# Reading a nanobody's interface with HspQ, change by change

The target is heat shock protein HspQ from Pseudomonadota.

Target sequence: MTQTSMRTAKFGLGAVVRHRIYPFRGVVFDVDPEFANTEEWWLAIPEDVRPRKDQPFYHLLAENADSEYVAYVSEQNLVPDTSGEALRHAGISEVFERSADGAYRMRVSHAN

Starting nanobody: EVQLVESGGGLVQPGGSLRLSCAASGFTFSDYWMSWVRQAPGKGLEWIGRISPSGITAYNPSLKSLVTISRDNSKNTLYLQMNSLRAEDTATYYCATYPYSGGGYSKMYWGQGTTVTVSS

The predicted pose of the binder on its target:
Amino acid sequence: MTQTSMRTAKFGLGAVVRHRIYPFRGVVFDVDPEFANTEEWWLAIPEDVRPRKDQPFYHLLAENADSEYVAYVSEQNLVPDTSGEALRHAGISEVFERSADGAYRMRVSHAN
Amino acid sequence: EVQLVESGGGLVQPGGSLRLSCAASGFTFSDYWMSWVRQAPGKGLEWIGRISPSGITAYNPSLKSLVTISRDNSKNTLYLQMNSLRAEDTATYYCATYPYSGGGYSKMYWGQGTTVTVSS
Repeated sequence: MTQTSMRTAKFGLGAVVRHRIYPFRGVVFDVDPEFANTEEWWLAIPEDVRPRKDQPFYHLLAENADSEYVAYVSEQNLVPDTSGEALRHAGISEVFERSADGAYRMRVSHAN
Repeated sequence: EVQLVESGGGLVQPGGSLRLSCAASGFTFSDYWMSWVRQAPGKGLEWIGRISPSGITAYNPSLKSLVTISRDNSKNTLYLQMNSLRAEDTATYYCATYPYSGGGYSKMYWGQGTTVTVSS
């Protein structure tokens, strides 16, 4: 079936993802259907990894080996994290509940 | 230290309008997504919407016809305009932001809230 609807996001709230190039991963806590930061921020991204603006961008509670932070990452740069490992990010408990099967569910309700 | 202080709540009649403000300090306001969340008596937290650093908004679909979020980065102030208020909009309204990684913080910051009561 040809796609006639608005662009849909590959990942939903609570999905665990990792960056395809850099060694970090995170859990999605918000999604923009298109780039929503400033032009200045976008131009500061190194040209060789600068993503297209017309795709979903994800807000991640992210971590690497040394630190925890909030990341804003384009869909083209994310893949599923299939490790099954729990995230260490201290903000996780503020935003999510973790179910017995390891899934992350938002504490704050959002409409569908 | 990060502070978020909501104001503008009060008693309003059904069908009325109200504008809430959130004064922010202790961080570079213009760099952050800001959000509004509410909690009606006896209910869980409900997301209202957010506004990006560049001013792009997203709203809870069930509320988007009733609310408008704006920001004035020169005043470090976030706004929530509410129209056509109903009794079910009675709640405590909070602004919130997420800490930046450079500060070593990992938790969401919330204001104290401002209470809106919609009653005749």

All structures and binding outcomes here are computed, and confirming them would take experiments.

## 1. Pro99→Gly

Q: What does Pro99→Gly, in the nanobody's CDR3, do to predicted affinity?

A: It lowers it. Pro99 only grazes target Val70, so its value may lie in stiffening the loop, which glycine would loosen.

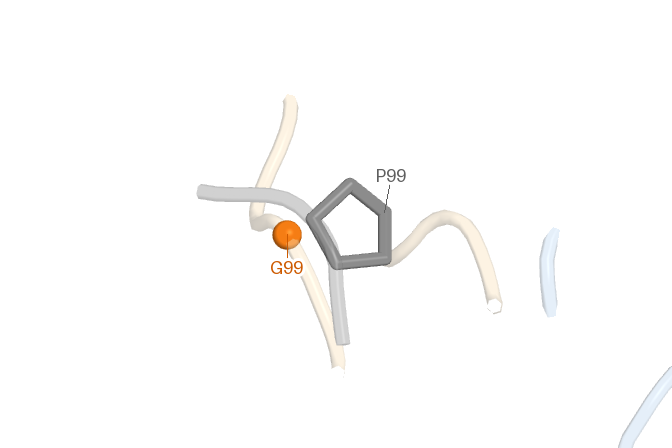
Pro99→Gly on the earlier pose, old side chain gray and new orange; target residues, blue elsewhere, are too distant to draw. Dashes in these pictures mark polar contacts in a single prediction; the discussion ignores those that don't recur across predictions.

## 2. Trp33→Tyr + Pro53→Phe + Tyr98→Trp

Q: Would Trp33→Tyr + Pro53→Phe + Tyr98→Trp, spanning all three CDRs, be predicted to bind better or worse?

A: Worse. In the incumbent, Trp33 rests against target Ala36, Asn37, His59 and Tyr72, and Tyr98 against target Val70 and Val95, while Pro53 makes little contact. Resized rings may fit poorly, but no single change can be blamed.

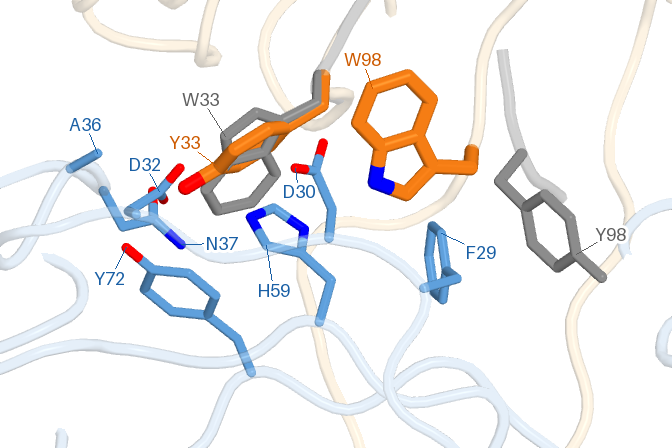
Trp33→Tyr and Tyr98→Trp on the earlier pose, with target Phe29, His59 and Tyr72.

## 3. Gly104→Arg

Q: Which way does modelled binding move with Gly104→Arg in CDR3?

A: Downward. Gly104 has no steady partner, and the candidate cannot be placed reliably, so contacts leave this unexplained.

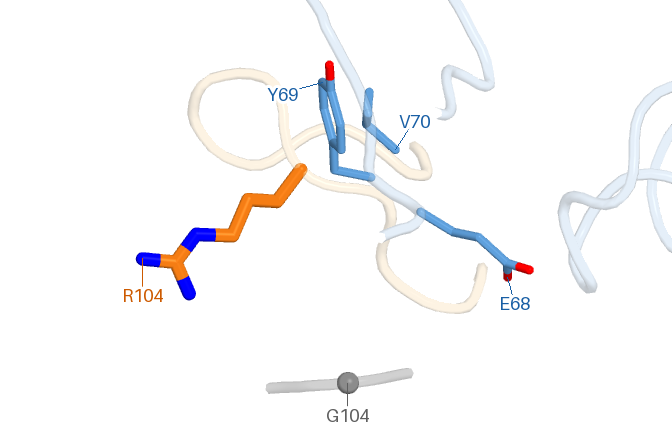
Gly104→Arg on the earlier pose, with target Glu68, Tyr69 and Val70.

## 4. Trp33→Leu + Ser101→Arg + Lys107→Asn

Q: What does Trp33→Leu + Ser101→Arg + Lys107→Asn do to computed affinity?

A: It lowers it. CDR3's Ser101 and Lys107 merely brush target Val70 and Glu94, respectively. Losing Trp33's broad ring from CDR1 is a plausible cause, though it isn't isolated.

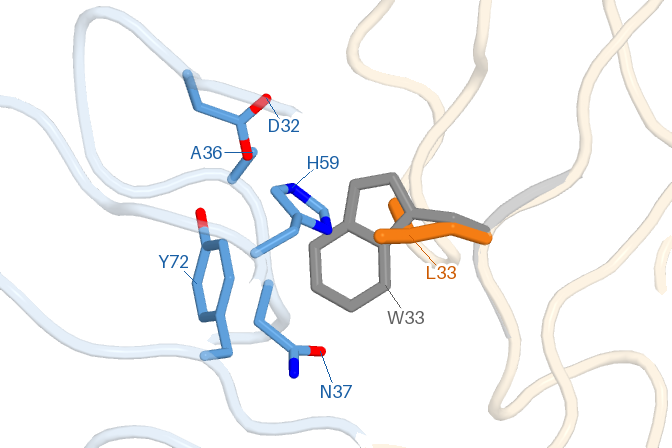
Trp33→Leu on the earlier pose, with target Ala36, His59 and Tyr72.

## 5. Arg50→Asn

Q: Is Arg50→Asn in CDR2 expected to bind better or worse than the incumbent?

A: Worse. Arg50 forms salt bridges with target Asp30 and Asp32 and hydrogen-bonds to the backbone of Val31 between them. Short, neutral asparagine probably cannot serve this acidic patch.

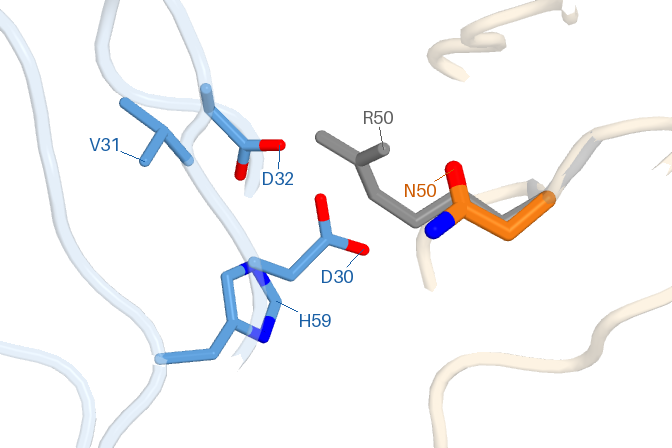
Arg50→Asn on the earlier pose, with target Asp30, Val31 and Asp32.

## 6. Trp33→Tyr + Pro53→Thr + Ile56→Arg

Q: Where does predicted binding go with Trp33→Tyr + Pro53→Thr + Ile56→Arg?

A: Down. The CDR1 ring shrinks, CDR2 loses a rigid proline, and a charge replaces the isoleucine lying against target Ala36. Any of these could contribute.

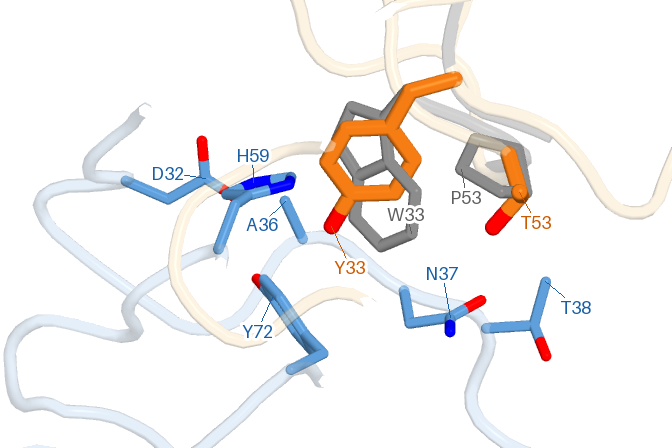
Trp33→Tyr and Pro53→Thr on the earlier pose, with target Ala36, Asn37 and Thr38.

## 7. Tyr98→Leu

Q: How does Tyr98→Leu in CDR3 affect predicted affinity?

A: It reduces it. Leucine might seem suited to target Val70 and Val95, but hydrophobicity alone apparently cannot replace tyrosine's flat ring and hydroxyl.

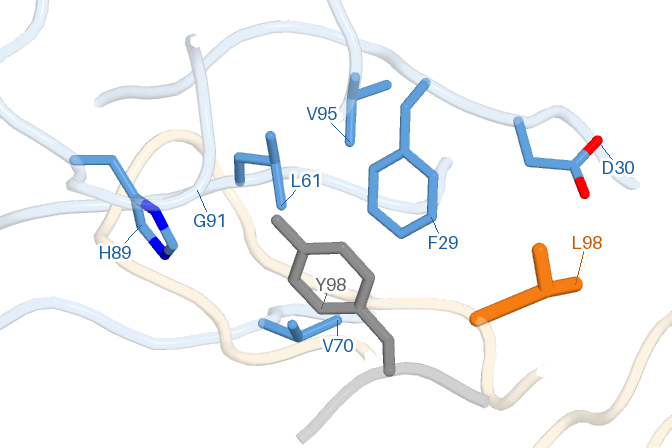
Tyr98→Leu on the earlier pose, with target Phe29, Val70 and Val95.

## 8. Tyr98→His

Q: Would Tyr98→His be expected to bind better or worse?

A: Worse. Histidine keeps a ring, but a smaller, more polar one that may cover the same target valines less well.

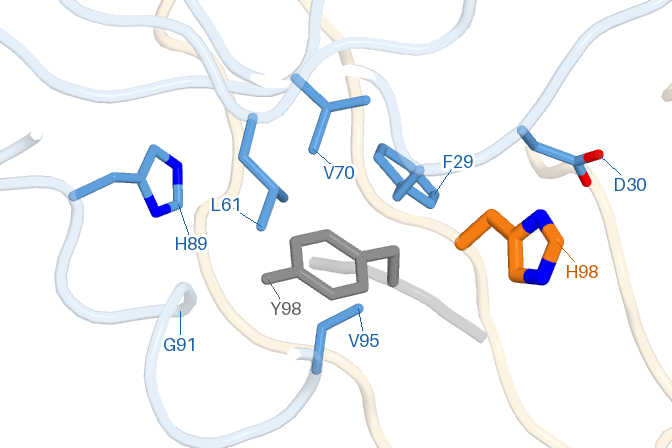
Tyr98→His on the earlier pose, with target Asp30, Val70 and Val95.

## 9. Ser52→Phe + Ser54→Val + Ile56→Met

Q: Which direction does computed binding take with Ser52→Phe + Ser54→Val + Ile56→Met in CDR2?

A: Downward. Both serines hydrogen-bond to the target backbone at Ala36, Ser54 also at Asn37. Their replacements lack hydroxyls and, along with methionine, may crowd this target loop. The effects cannot be separated.

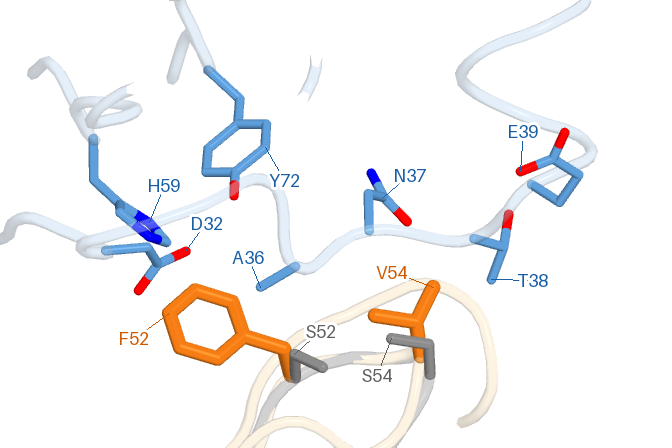
Ser52→Phe and Ser54→Val on the earlier pose, with target Ala36, Asn37 and Thr38.

## 10. Arg50→Lys + Ser52→Trp + Ile56→Met

Q: What does Arg50→Lys + Ser52→Trp + Ile56→Met do to modelled affinity?

A: It lowers it, leaving the starting design as incumbent. Lysine keeps the charge but lacks arginine's forked tip for spanning the target aspartates. Bulk near target Ala36 could equally be responsible.

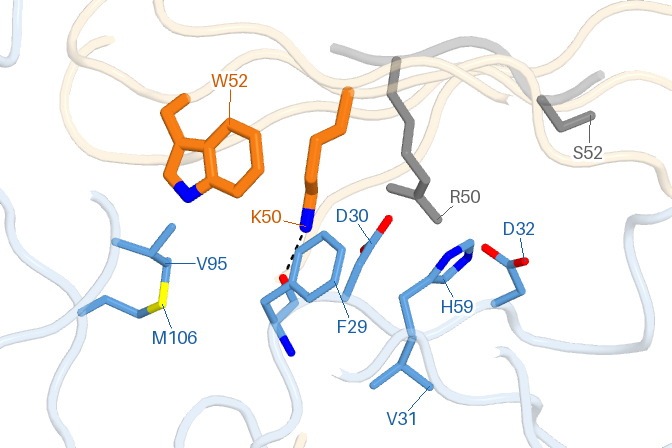
Arg50→Lys and Ser52→Trp, with target Asp30, Val31 and Asp32.

## 11. Ser54→Ala + Gly103→Gln + Lys107→Arg

Q: Is Ser54→Ala + Gly103→Gln + Lys107→Arg predicted to bind better or worse?

A: Better, and it becomes the incumbent. Ala54 gives up serine's hydrogen bonds to target Ala36 and Asn37. In CDR3, position 103 still lacks a steady partner, and 107 still skims target Glu94. These contacts don't explain the gain, but Ser54's bonds appear dispensable here.

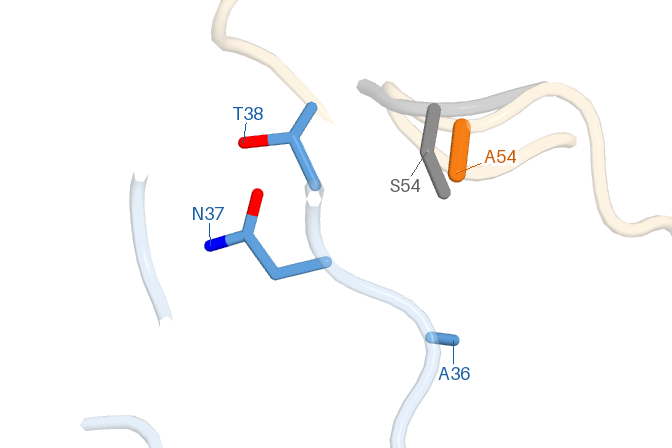
Ser54→Ala, with target Ala36, Asn37 and Thr38.

## 12. Gly104→Arg

Q: Which way does predicted binding move with Gly104→Arg on this incumbent?

A: Sharply upward, and the change is kept. Where glycine grazes target Glu68, arginine reaches the backbone of target Asp66 with a hydrogen bond. The same change loses in candidate 3, so its benefit seems to depend on candidate 11's changes, perhaps through a repositioned CDR3.

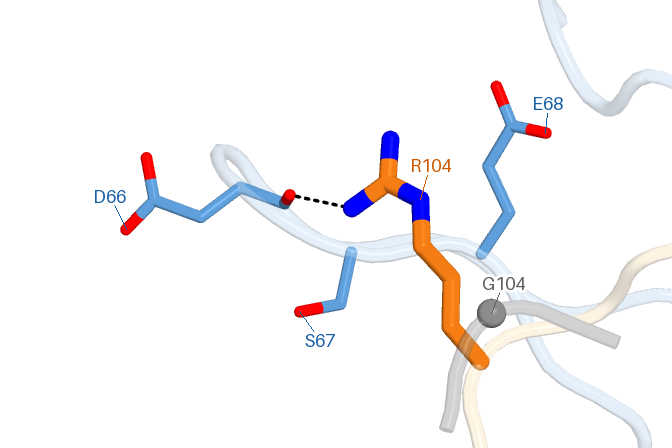
Gly104→Arg, with target Asp66, Ser67 and Glu68.

## 13. Tyr105→Leu

Q: What does Tyr105→Leu in CDR3 do to computed affinity?

A: It lowers it greatly. Tyr105 nestles against target residues 68–70 and 89–91, pairs backbones with target Glu68 and hydrogen-bonds to target Glu94. Leucine holds no steady contact, suggesting the ring and hydroxyl anchor the loop. Binder Met108 also loses its backbone bond to Glu94. New packing by Tyr100 and Ser101, against target Tyr72 and Tyr69 respectively, doesn't compensate.

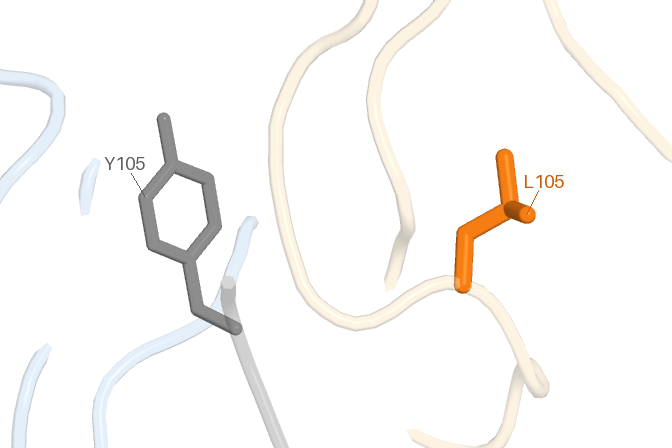
Tyr105→Leu, with the old binder laid onto the new pose and no target residue near enough to draw.

## 14. Tyr100→Leu

Q: Would Tyr100→Leu in CDR3 be expected to bind better or worse than the incumbent?

A: Better, so it carries forward. Leucine largely withdraws from target Val70, but binder Pro99 now settles against it. Tyr98 gains packing with target His59, and Trp33 a hydrogen bond to target Asp32. The smaller side chain may let the others seat more closely.

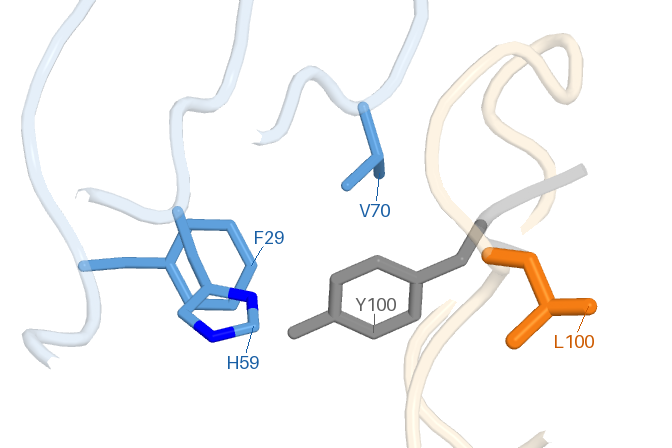
Tyr100→Leu, with target Phe29, His59 and Val70.

## 15. Ser101→Pro

Q: Where does modelled binding go with Ser101→Pro in CDR3?

A: Steeply down. Ser101 sits against target Ala71 and Tyr72, hydrogen-bonding to the latter's backbone. Proline removes the hydroxyl and may bend the loop away from this strand, though the candidate's placement is uncertain.

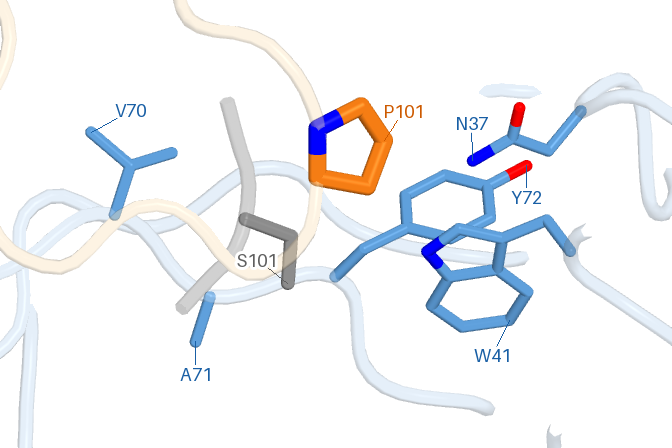
Ser101→Pro, with target Val70, Ala71 and Tyr72.

## 16. Tyr98→Arg

Q: How does Tyr98→Arg affect predicted affinity?

A: It lowers it markedly. Tyr98 now lies against target Phe29 and His59 and hydrogen-bonds to target Asp30 and His59. Arginine could complement the aspartate's charge, yet yields no reliable pose. As with leucine and histidine, the site seems to prefer tyrosine's shape and hydroxyl.

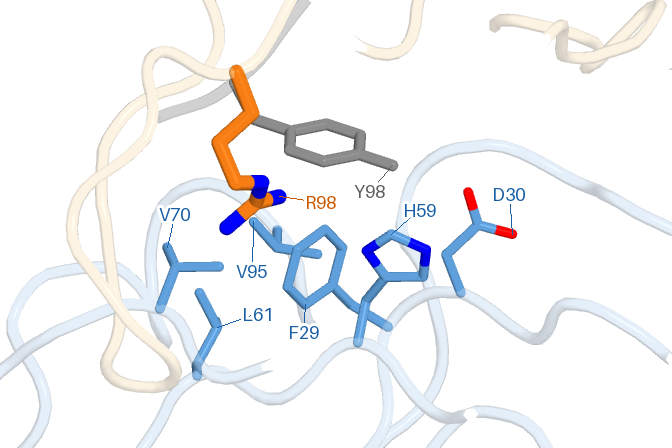
Tyr98→Arg on the earlier pose, with target Phe29, Asp30 and His59.

## What HspQ wants from a binder

Candidate 14 is best overall, carrying Ser54→Ala + Tyr100→Leu + Gly103→Gln + Gly104→Arg + Lys107→Arg. It is predicted to bind far better than the start, through a confidently modelled interface.

Final sequence: EVQLVESGGGLVQPGGSLRLSCAASGFTFSDYWMSWVRQAPGKGLEWIGRISPAGITAYNPSLKSLVTISRDNSKNTLYLQMNSLRAEDTATYYCATYPLSGQRYSRMYWGQGTTVTVSS

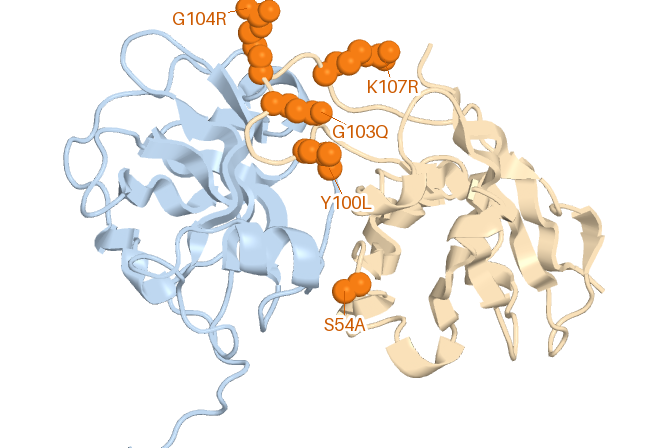
The final complex, target pale blue and binder pale orange, with side chains changed from the start as orange spheres.

The predictions favor arginine at binder position 50, facing target Asp30 and Asp32, and tyrosines at 98 and 105 that both pack and hydrogen-bond. Trp33's broad ring, small Ser52 and hydrophobic Ile56 meet the target loop around Ala36, though they change only in combinations.

In CDR3, the predictions favor rigid Pro99, leucine over tyrosine at 100, and small, polar Ser101, while the backbones of Gly102 and Gln103 pair with target Val70. Arg104 helps only with candidate 11's changes present, and its Asp66 bond is not among the final design's contacts. Framework Leu45 and Trp47, never varied, pair backbones with target Ser109.

The predictions argue against shortening and neutralizing Arg50, replacing either anchoring tyrosine, putting glycine at 99 or proline at 101 and, less certainly, crowding CDR2 with bulky side chains.